# Designing a minibinder against a spider SOCS box protein

A lone tryptophan sits among the aliphatic and charged side chains of a largely helical site on the target, a SOCS box domain-containing protein from Araneus ventricosus. All structures here are predicted, and every verdict on binding is computed from them rather than measured.

The target, possibly one domain of the full protein: MLDILRLQVLHRTEYDIEISGRFMPKPVHKALAEMWRSIPDALLSQKEMAFIITKNPDFSIEELQSTYERIVGPYPSEPTPRSLTHYCRIAIRKVMSFNLQLPHGISKLDLPATLLSFLRLEY

The starting 64-residue minibinder: VPLSPEEYRREFRRKRREFRRIVRRAREELGLFIDPEIAERVFEGLADVYSPSRIFELIVNFLQ

Co-folded model of the target and the binder:
Amino acid sequence: MLDILRLQVLHRTEYDIEISGRFMPKPVHKALAEMWRSIPDALLSQKEMAFIITKNPDFSIEELQSTYERIVGPYPSEPTPRSLTHYCRIAIRKVMSFNLQLPHGISKLDLPATLLSFLRLEY
Amino acid sequence: VPLSPEEYRREFRRKRREFRRIVRRAREELGLFIDPEIAERVFEGLADVYSPSRIFELIVNFLQ
């Protein structure tokens, strides 16, 4: 259910950008990528995506796979859980959010710059 | 005639204020919690394409 809704959001957003005309550019794929980095759900695998597309004939498999990879990067061929560090980031951000420490509190952590960037959902 | 850069920025700030009101009301009135950093970044990416209320709806549908 949620995977289909998320793919529909992705598909609809790509289509609407193409028809909306000219505006000052904002990185739409960056926004969507950050949303996928923020959820604990596993990335859709190629196998799972092919199955969903079979059930929803309005999707073009080539377009949707290409758009998805642009947003999330390389994704697995088979169902694969997120990394431990992915889950740790979600837990840390959830605690910080409840304590009203986002985003400014991240810089107060005594951590290497690459880990601070990771906690900011920058990769 | 396209908007001047200053008119564009003024309109963008207006949309941001409206979006922030929507997020705040949803949290306070409905208990819908959305990570504010994610909400702001998504708003910045989609504000040229969608209204503030539509952006909020997309976020809720994605994160629920």
């Amino acid at each position: 259910m949620l995977d289909i809704l998320r793919l529909q959001v992705l598909h609809r957003t790509e289509y609407d950008i193409e028809i909306s005309g000219r505006f000052m550019p904002k990185p739409v794929h960056k926004a969507l990528a950050e949303m996928w980095r923020s959820i604990p759900d596993a990335l859709l695998s190629q196998k799972e995506m092919a199955f969903i597309i079979t059930k929803n004939p309005d999707f073009s498999i080539e377009e949707l796979q290409s758009t998805y990879e642009r947003i999330v990067g390389p994704y697995p061929s088979e169902p694969t859980p997120r990394s431990l560090t992915h889950y740790c980031r979600i837990a840390i951000r959830k605690v910080m959010s409840f304590n009203l420490q986002l985003p400014h509190g991240i810089s107060k952590l005594d951590l290497p710059a690459t880990l601070l960037s990771f906690l900011r959902l920058e990769y | 005639v396209p908007l001047s850069p200053e008119e564009y920025r003024r309109e963008f700030r207006r949309k941001r204020r409206e979006f922030r009101r929507i997020v705040r009301r949803a949290r306070e009135e409905l208990g819908l919690f959305i990570d504010p950093e994610i909400a702001e970044r998504v708003f910045e990416g989609l504000a040229d394409v969608y209204s503030p209320s539509r952006i909020f709806e997309l976020i809720v549908n994605f994160l629920q």

That tryptophan is the target's Trp36. Each round alters the best design so far, called the incumbent, and is compared with it.

## Round 1: Glu37 to Asp

The binder's Glu37, in helix 2, forms a salt bridge with the target's Arg93 and rests against Pro103. Shortening it to Asp leaves a much stronger predicted binder, the new incumbent. Asp37 keeps both contacts and adds the target's Leu102. The shorter side chain may hold its charge in place with less flexibility to lose.

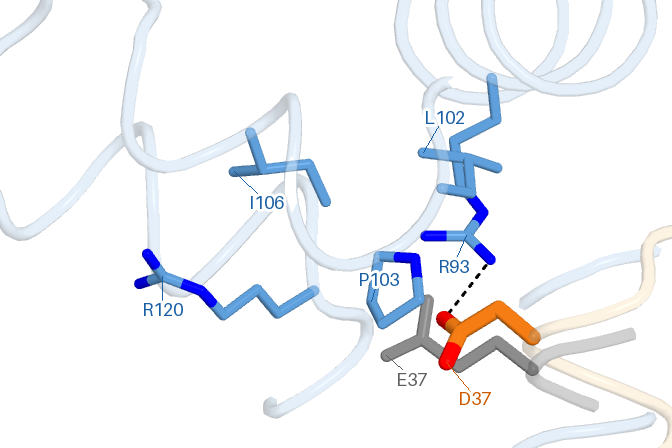
Glu37 to Asp near the target's Arg93, Leu102 and Pro103, with the old side chain gray, the new one orange and target residues blue. Dashes in these pictures mark polar contacts in a single prediction; a bond that most other predictions lack is treated as absent in the text.

## Round 2: Arg41 to Phe and Phe62 to His

The binder's Arg41, in helix 2, pairs with the target's Glu34 and hydrogen-bonds to the Arg120 backbone. Its Phe62, in helix 3, lies against the target's Arg6, Met35, Trp36 and Ile39, with a backbone hydrogen bond to Arg6. Taken as a whole, this variant is predicted to bind far less tightly than the incumbent. No reliable pose emerges, and either the lost charge or the more polar ring could be responsible.

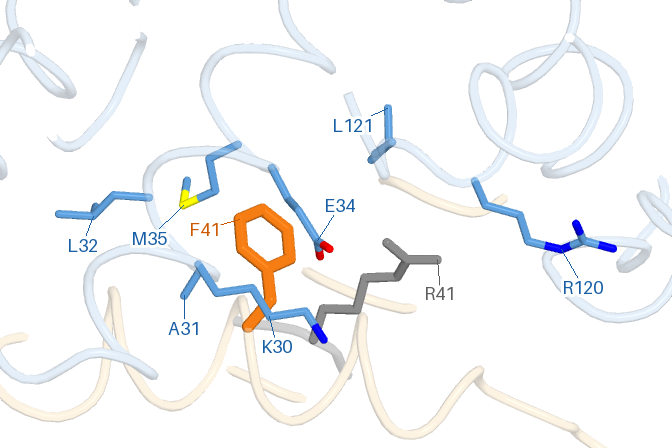
Arg41 to Phe near the target's Glu34 and Arg120.

## Round 3: Phe62 to Gln

Here only the binder's Phe62 changes, on the patch around the target's Met35 and Trp36. According to the prediction, the Gln variant binds far worse. The model cannot place it with confidence, probably because a polar amide suits this greasy surface poorly.

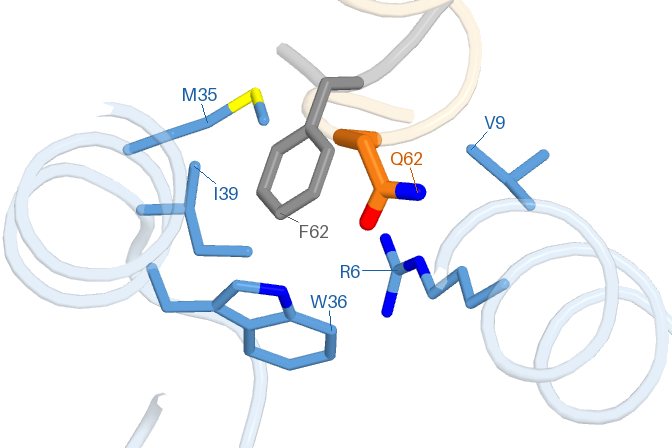
Phe62 to Gln near the target's Met35, Trp36 and Ile39.

## Round 4: Arg41 to Asn

Asn replaces the binder's Arg41, partner to the target's Glu34 and Arg120 backbone. Predicted affinity declines steeply, and the pose is again uncertain. Short and neutral, Asn cannot form the salt bridge and probably cannot span both partners.

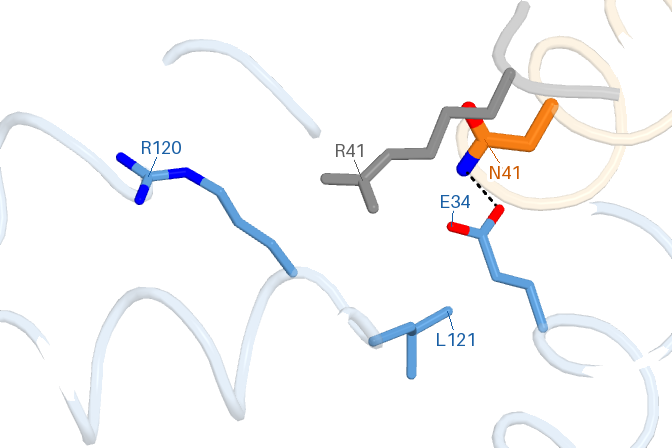
Arg41 to Asn near the target's Glu34 and Arg120.

## Round 5: Phe33 to Trp and Leu63 to Ile

The binder's loop residue Phe33 leans on the target's Ser97 and Phe98, while Leu63 in helix 3 grazes the target's Ser38 and Ile39. These changes leave a much weaker predicted binder. Trp33 retains only Ser97, and Ile63 just brushes Ile39. Such small losses do not explain so large a drop.

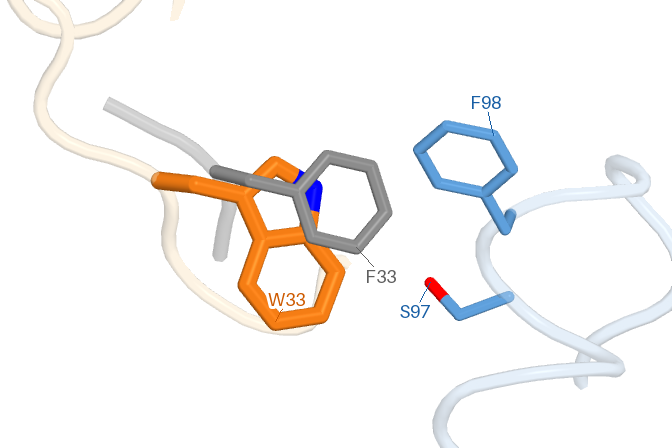
Phe33 to Trp near the target's Ser97 and Phe98.

## Round 6: Phe33 to Val and Tyr50 to Leu

The binder's Phe33 touches the target's Ser97 and Phe98, and Tyr50, in another loop, hydrogen-bonds to the target's Asp16. This variant is predicted to bind less tightly than the incumbent. Val33 makes no lasting contact, and Leu50 meets Asp16 without a hydroxyl to offer. The binder's Arg54 gains a salt bridge to Asp16, apparently too little to compensate.

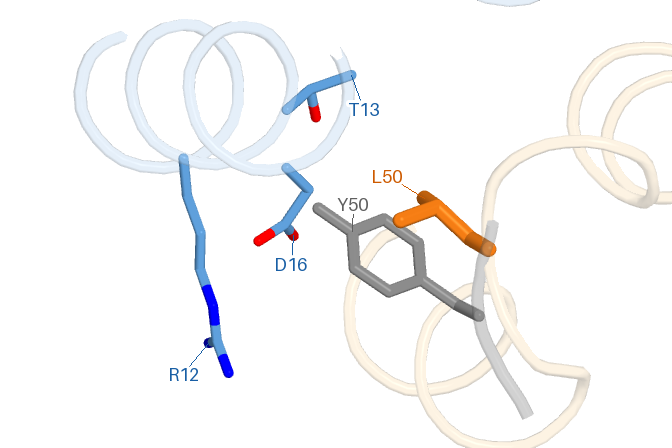
Tyr50 to Leu near the target's Asp16.

## Round 7: Phe62 to Val

Val replaces the binder's Phe62 against the target's Arg6, Met35, Trp36 and Ile39. According to the prediction, the variant binds better, and it becomes the incumbent. Val62 keeps the backbone bond to Arg6 and nestles against the target's Val9, Met35 and Trp36, while the binder's Leu63 now reaches Met35. Given the Gln result, the patch seems to want a nonpolar side chain, though not necessarily a ring.

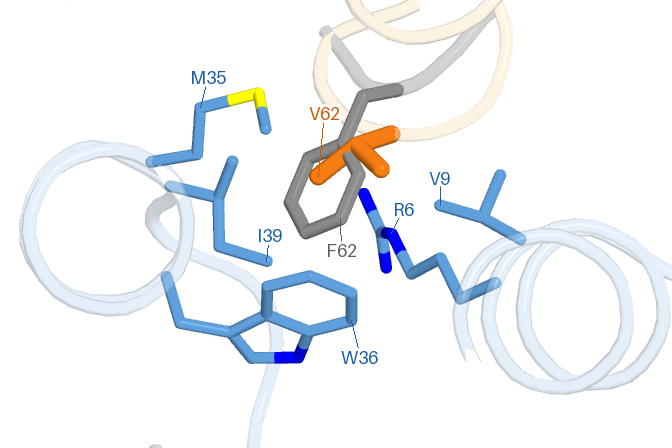
Phe62 to Val near the target's Arg6, Val9, Met35 and Trp36.

## Round 8: Arg54 to His

The binder's Arg54, in helix 3, lies against the target's Arg12, a like charge. With His, predicted affinity shows no real departure from the incumbent, which stays. His54 has no consistent target contact, so relief from repulsion may offset the lost packing.

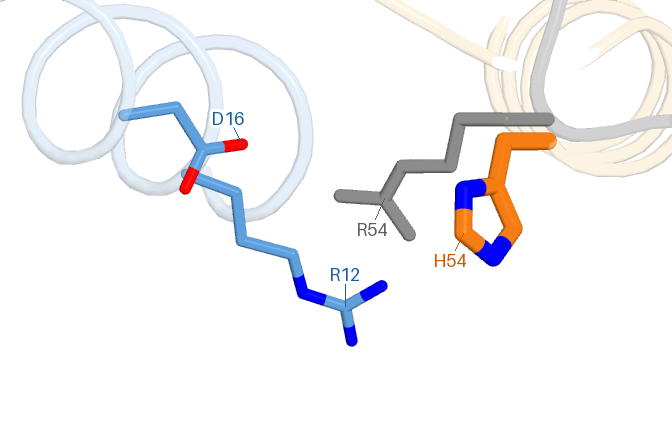
Arg54 to His near the target's Arg12 and Asp16.

## Round 9: Val49 to Tyr

The binder's loop residue Val49 only skims the target's Val28. Changing it to Tyr leaves a stronger predicted binder, which is carried forward. The ring lies on the target's Pro25 and Val28, probably covering nonpolar surface beyond valine's reach.

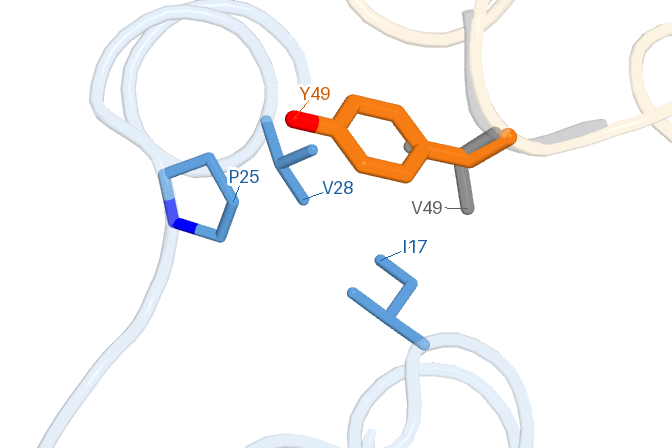
Val49 to Tyr near the target's Pro25 and Val28.

## Round 10: Ile38 to Leu

The binder's Ile38, in helix 2, contacts the target's Ser38 and Leu121. Taken alone, the Leu variant is expected to bind about as tightly as the incumbent, and it is not kept. Leu38 rests on the target's Glu34 instead, apparently an even trade.

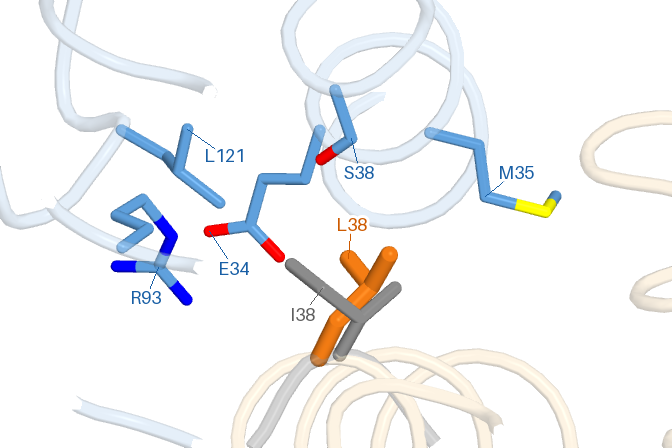
Ile38 to Leu near the target's Glu34, Ser38 and Leu121.

## Round 11: Val62 to Pro

The binder's Val62 sits on the target's Val9, Met35 and Trp36, its backbone bonded to Arg6. According to the prediction, the Pro variant binds far worse. The pose shifts, Pro62 has no stable contact, and the binder's Tyr50 loses the target's Asp16. Although nonpolar, proline lacks a backbone NH and may distort helix 3.

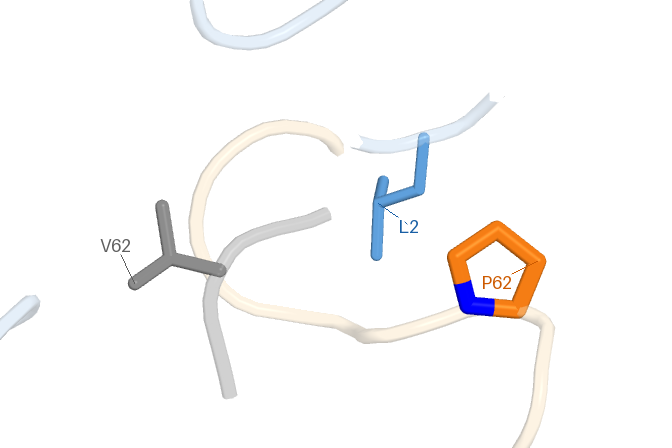
Val62 to Pro near the target's Leu2, with the old binder overlaid on the variant's pose.

## Round 12: Arg54 to Ser

In this incumbent, the binder's Arg54 pairs with the target's Asp16 while remaining close to Arg12. With Ser, predicted affinity is about unchanged, and the incumbent stays. Like His, Ser54 makes no steady contact, suggesting that arginine's attraction and repulsion here add up to little.

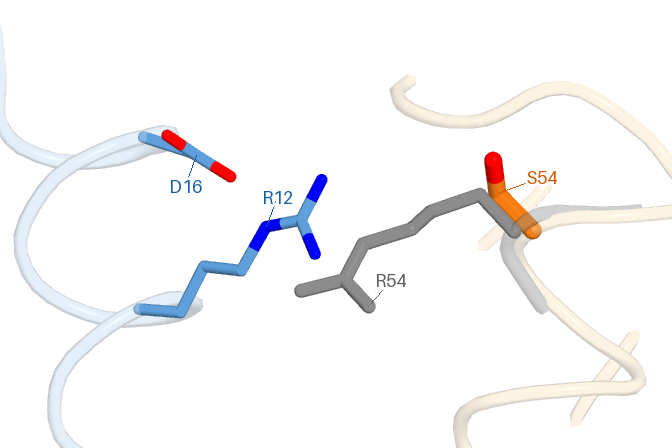
Arg54 to Ser near the target's Arg12 and Asp16.

## Round 13: Arg41 to Tyr

The binder's Arg41 bridges the target's Glu34 and Arg120 backbone, close to the like-charged Arg93. Changing it to Tyr leaves a much weaker predicted binder with no trustworthy pose. Tyr has length and a hydrogen-bond donor, so the missing charge or flexibility probably matters.

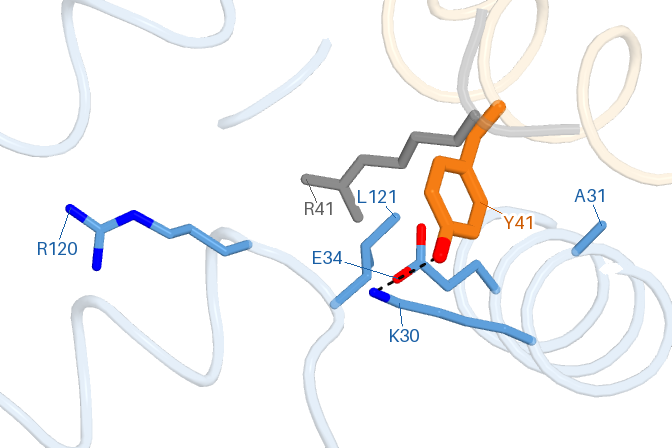
Arg41 to Tyr near the target's Glu34 and Arg120.

## Round 14: Asp35 to Glu and Tyr49 to Arg

The binder's loop residue Asp35 pairs with the target's Arg93, and its Tyr49 covers the target's Pro25 and Val28. This variant is expected to bind far less tightly than the incumbent. Without a dependable pose, the cause could be the longer acid, the charge on a nonpolar patch, or both.

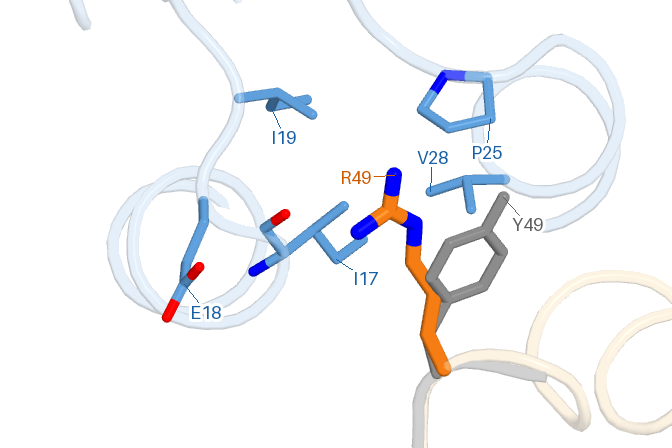
Tyr49 to Arg near the target's Pro25 and Val28, with the variant overlaid on the earlier design's pose.

## Round 15: Ile38 to Leu and Leu46 to Phe

In helix 2, the binder's Ile38 touches the target's Ser38 and Leu121, and its Leu46 touches Val28 and Ala31. According to the prediction, the variant binds better, and both changes enter the incumbent. Phe46 keeps those partners and adds the target's Thr13, Ile17 and Leu32. Leu38 meets the target's Glu34 and Met35, and the binder's Leu58 also reaches Met35. Since Leu38 alone was neutral, the ring filling a largely hydrophobic hollow probably supplies the gain.

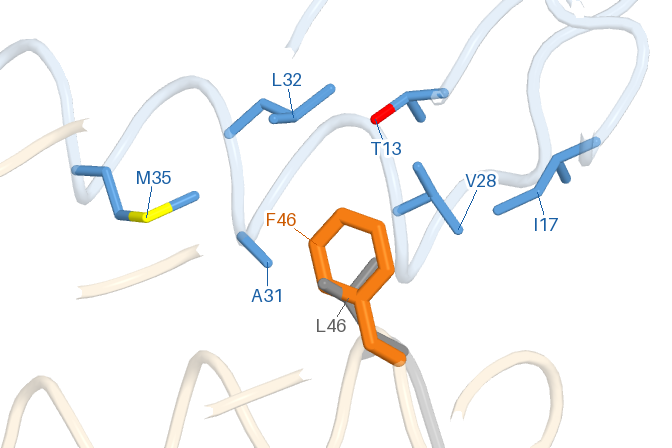
Leu46 to Phe among the target's Thr13, Ile17, Val28, Ala31 and Leu32.

## Round 16: Arg41 to His and Leu63 to Lys

The binder's Arg41 holds the target's Glu34 and Arg120 backbone, and its Leu63 rests on the target's Met35. Predicted affinity declines, so the incumbent stays. His41 touches the target's Lys30 and hydrogen-bonds to Glu34, but loses the salt bridge and backbone bond. Lys63 trades Met35 for a hydrogen bond to the target's Ser38. Either exchange could be costly.

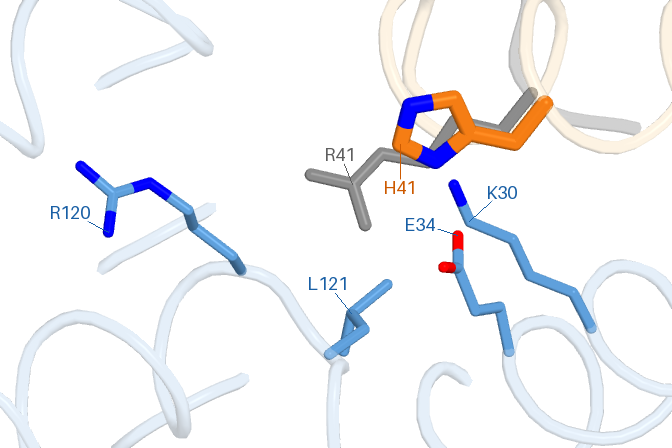
Arg41 to His near the target's Lys30, Glu34 and Arg120.

## The best design

The round 15 design is best overall, with a confidently modelled interface and far better predicted binding than the start. It carries Glu37 to Asp, Ile38 to Leu, Leu46 to Phe, Val49 to Tyr and Phe62 to Val.

Its sequence: VPLSPEEYRREFRRKRREFRRIVRRAREELGLFIDPDLAERVFEGFADYYSPSRIFELIVNVLQ

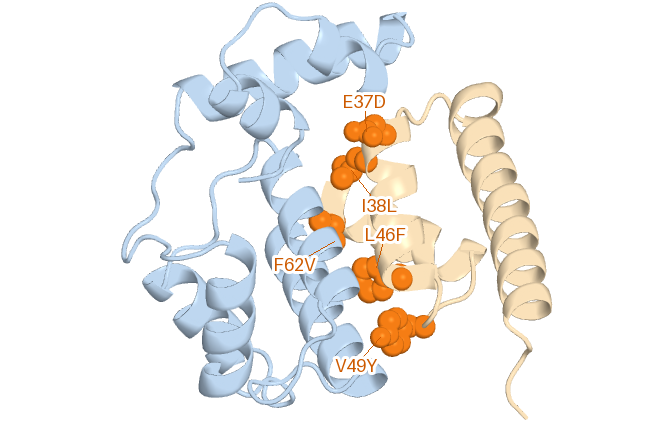
The final complex, with the target pale blue, the binder pale orange and side chains that differ from the start as orange spheres.

## What this target wants

The predictions favor hydrophobic packing flanked by well-placed charges. On the binder, they favor Asp37 alongside Asp35 at the target's Arg93, and Arg41 linking the target's Glu34 to the Arg120 backbone. Aromatic rings suit binder positions 46 and 49, over the target's Ile17, Pro25, Val28 and Leu32. Position 62 does best with compact, nonpolar Val against the target's Val9, Met35 and Trp36.

Binder position 38 accepts Ile or Leu, and position 54 tolerates His or Ser. The binder's Phe33, Asp35, Tyr50 and Leu63 are prudent to keep, though each was changed only alongside another residue. The predictions argue most clearly against replacing the binder's Arg41 or putting Gln or Pro at position 62.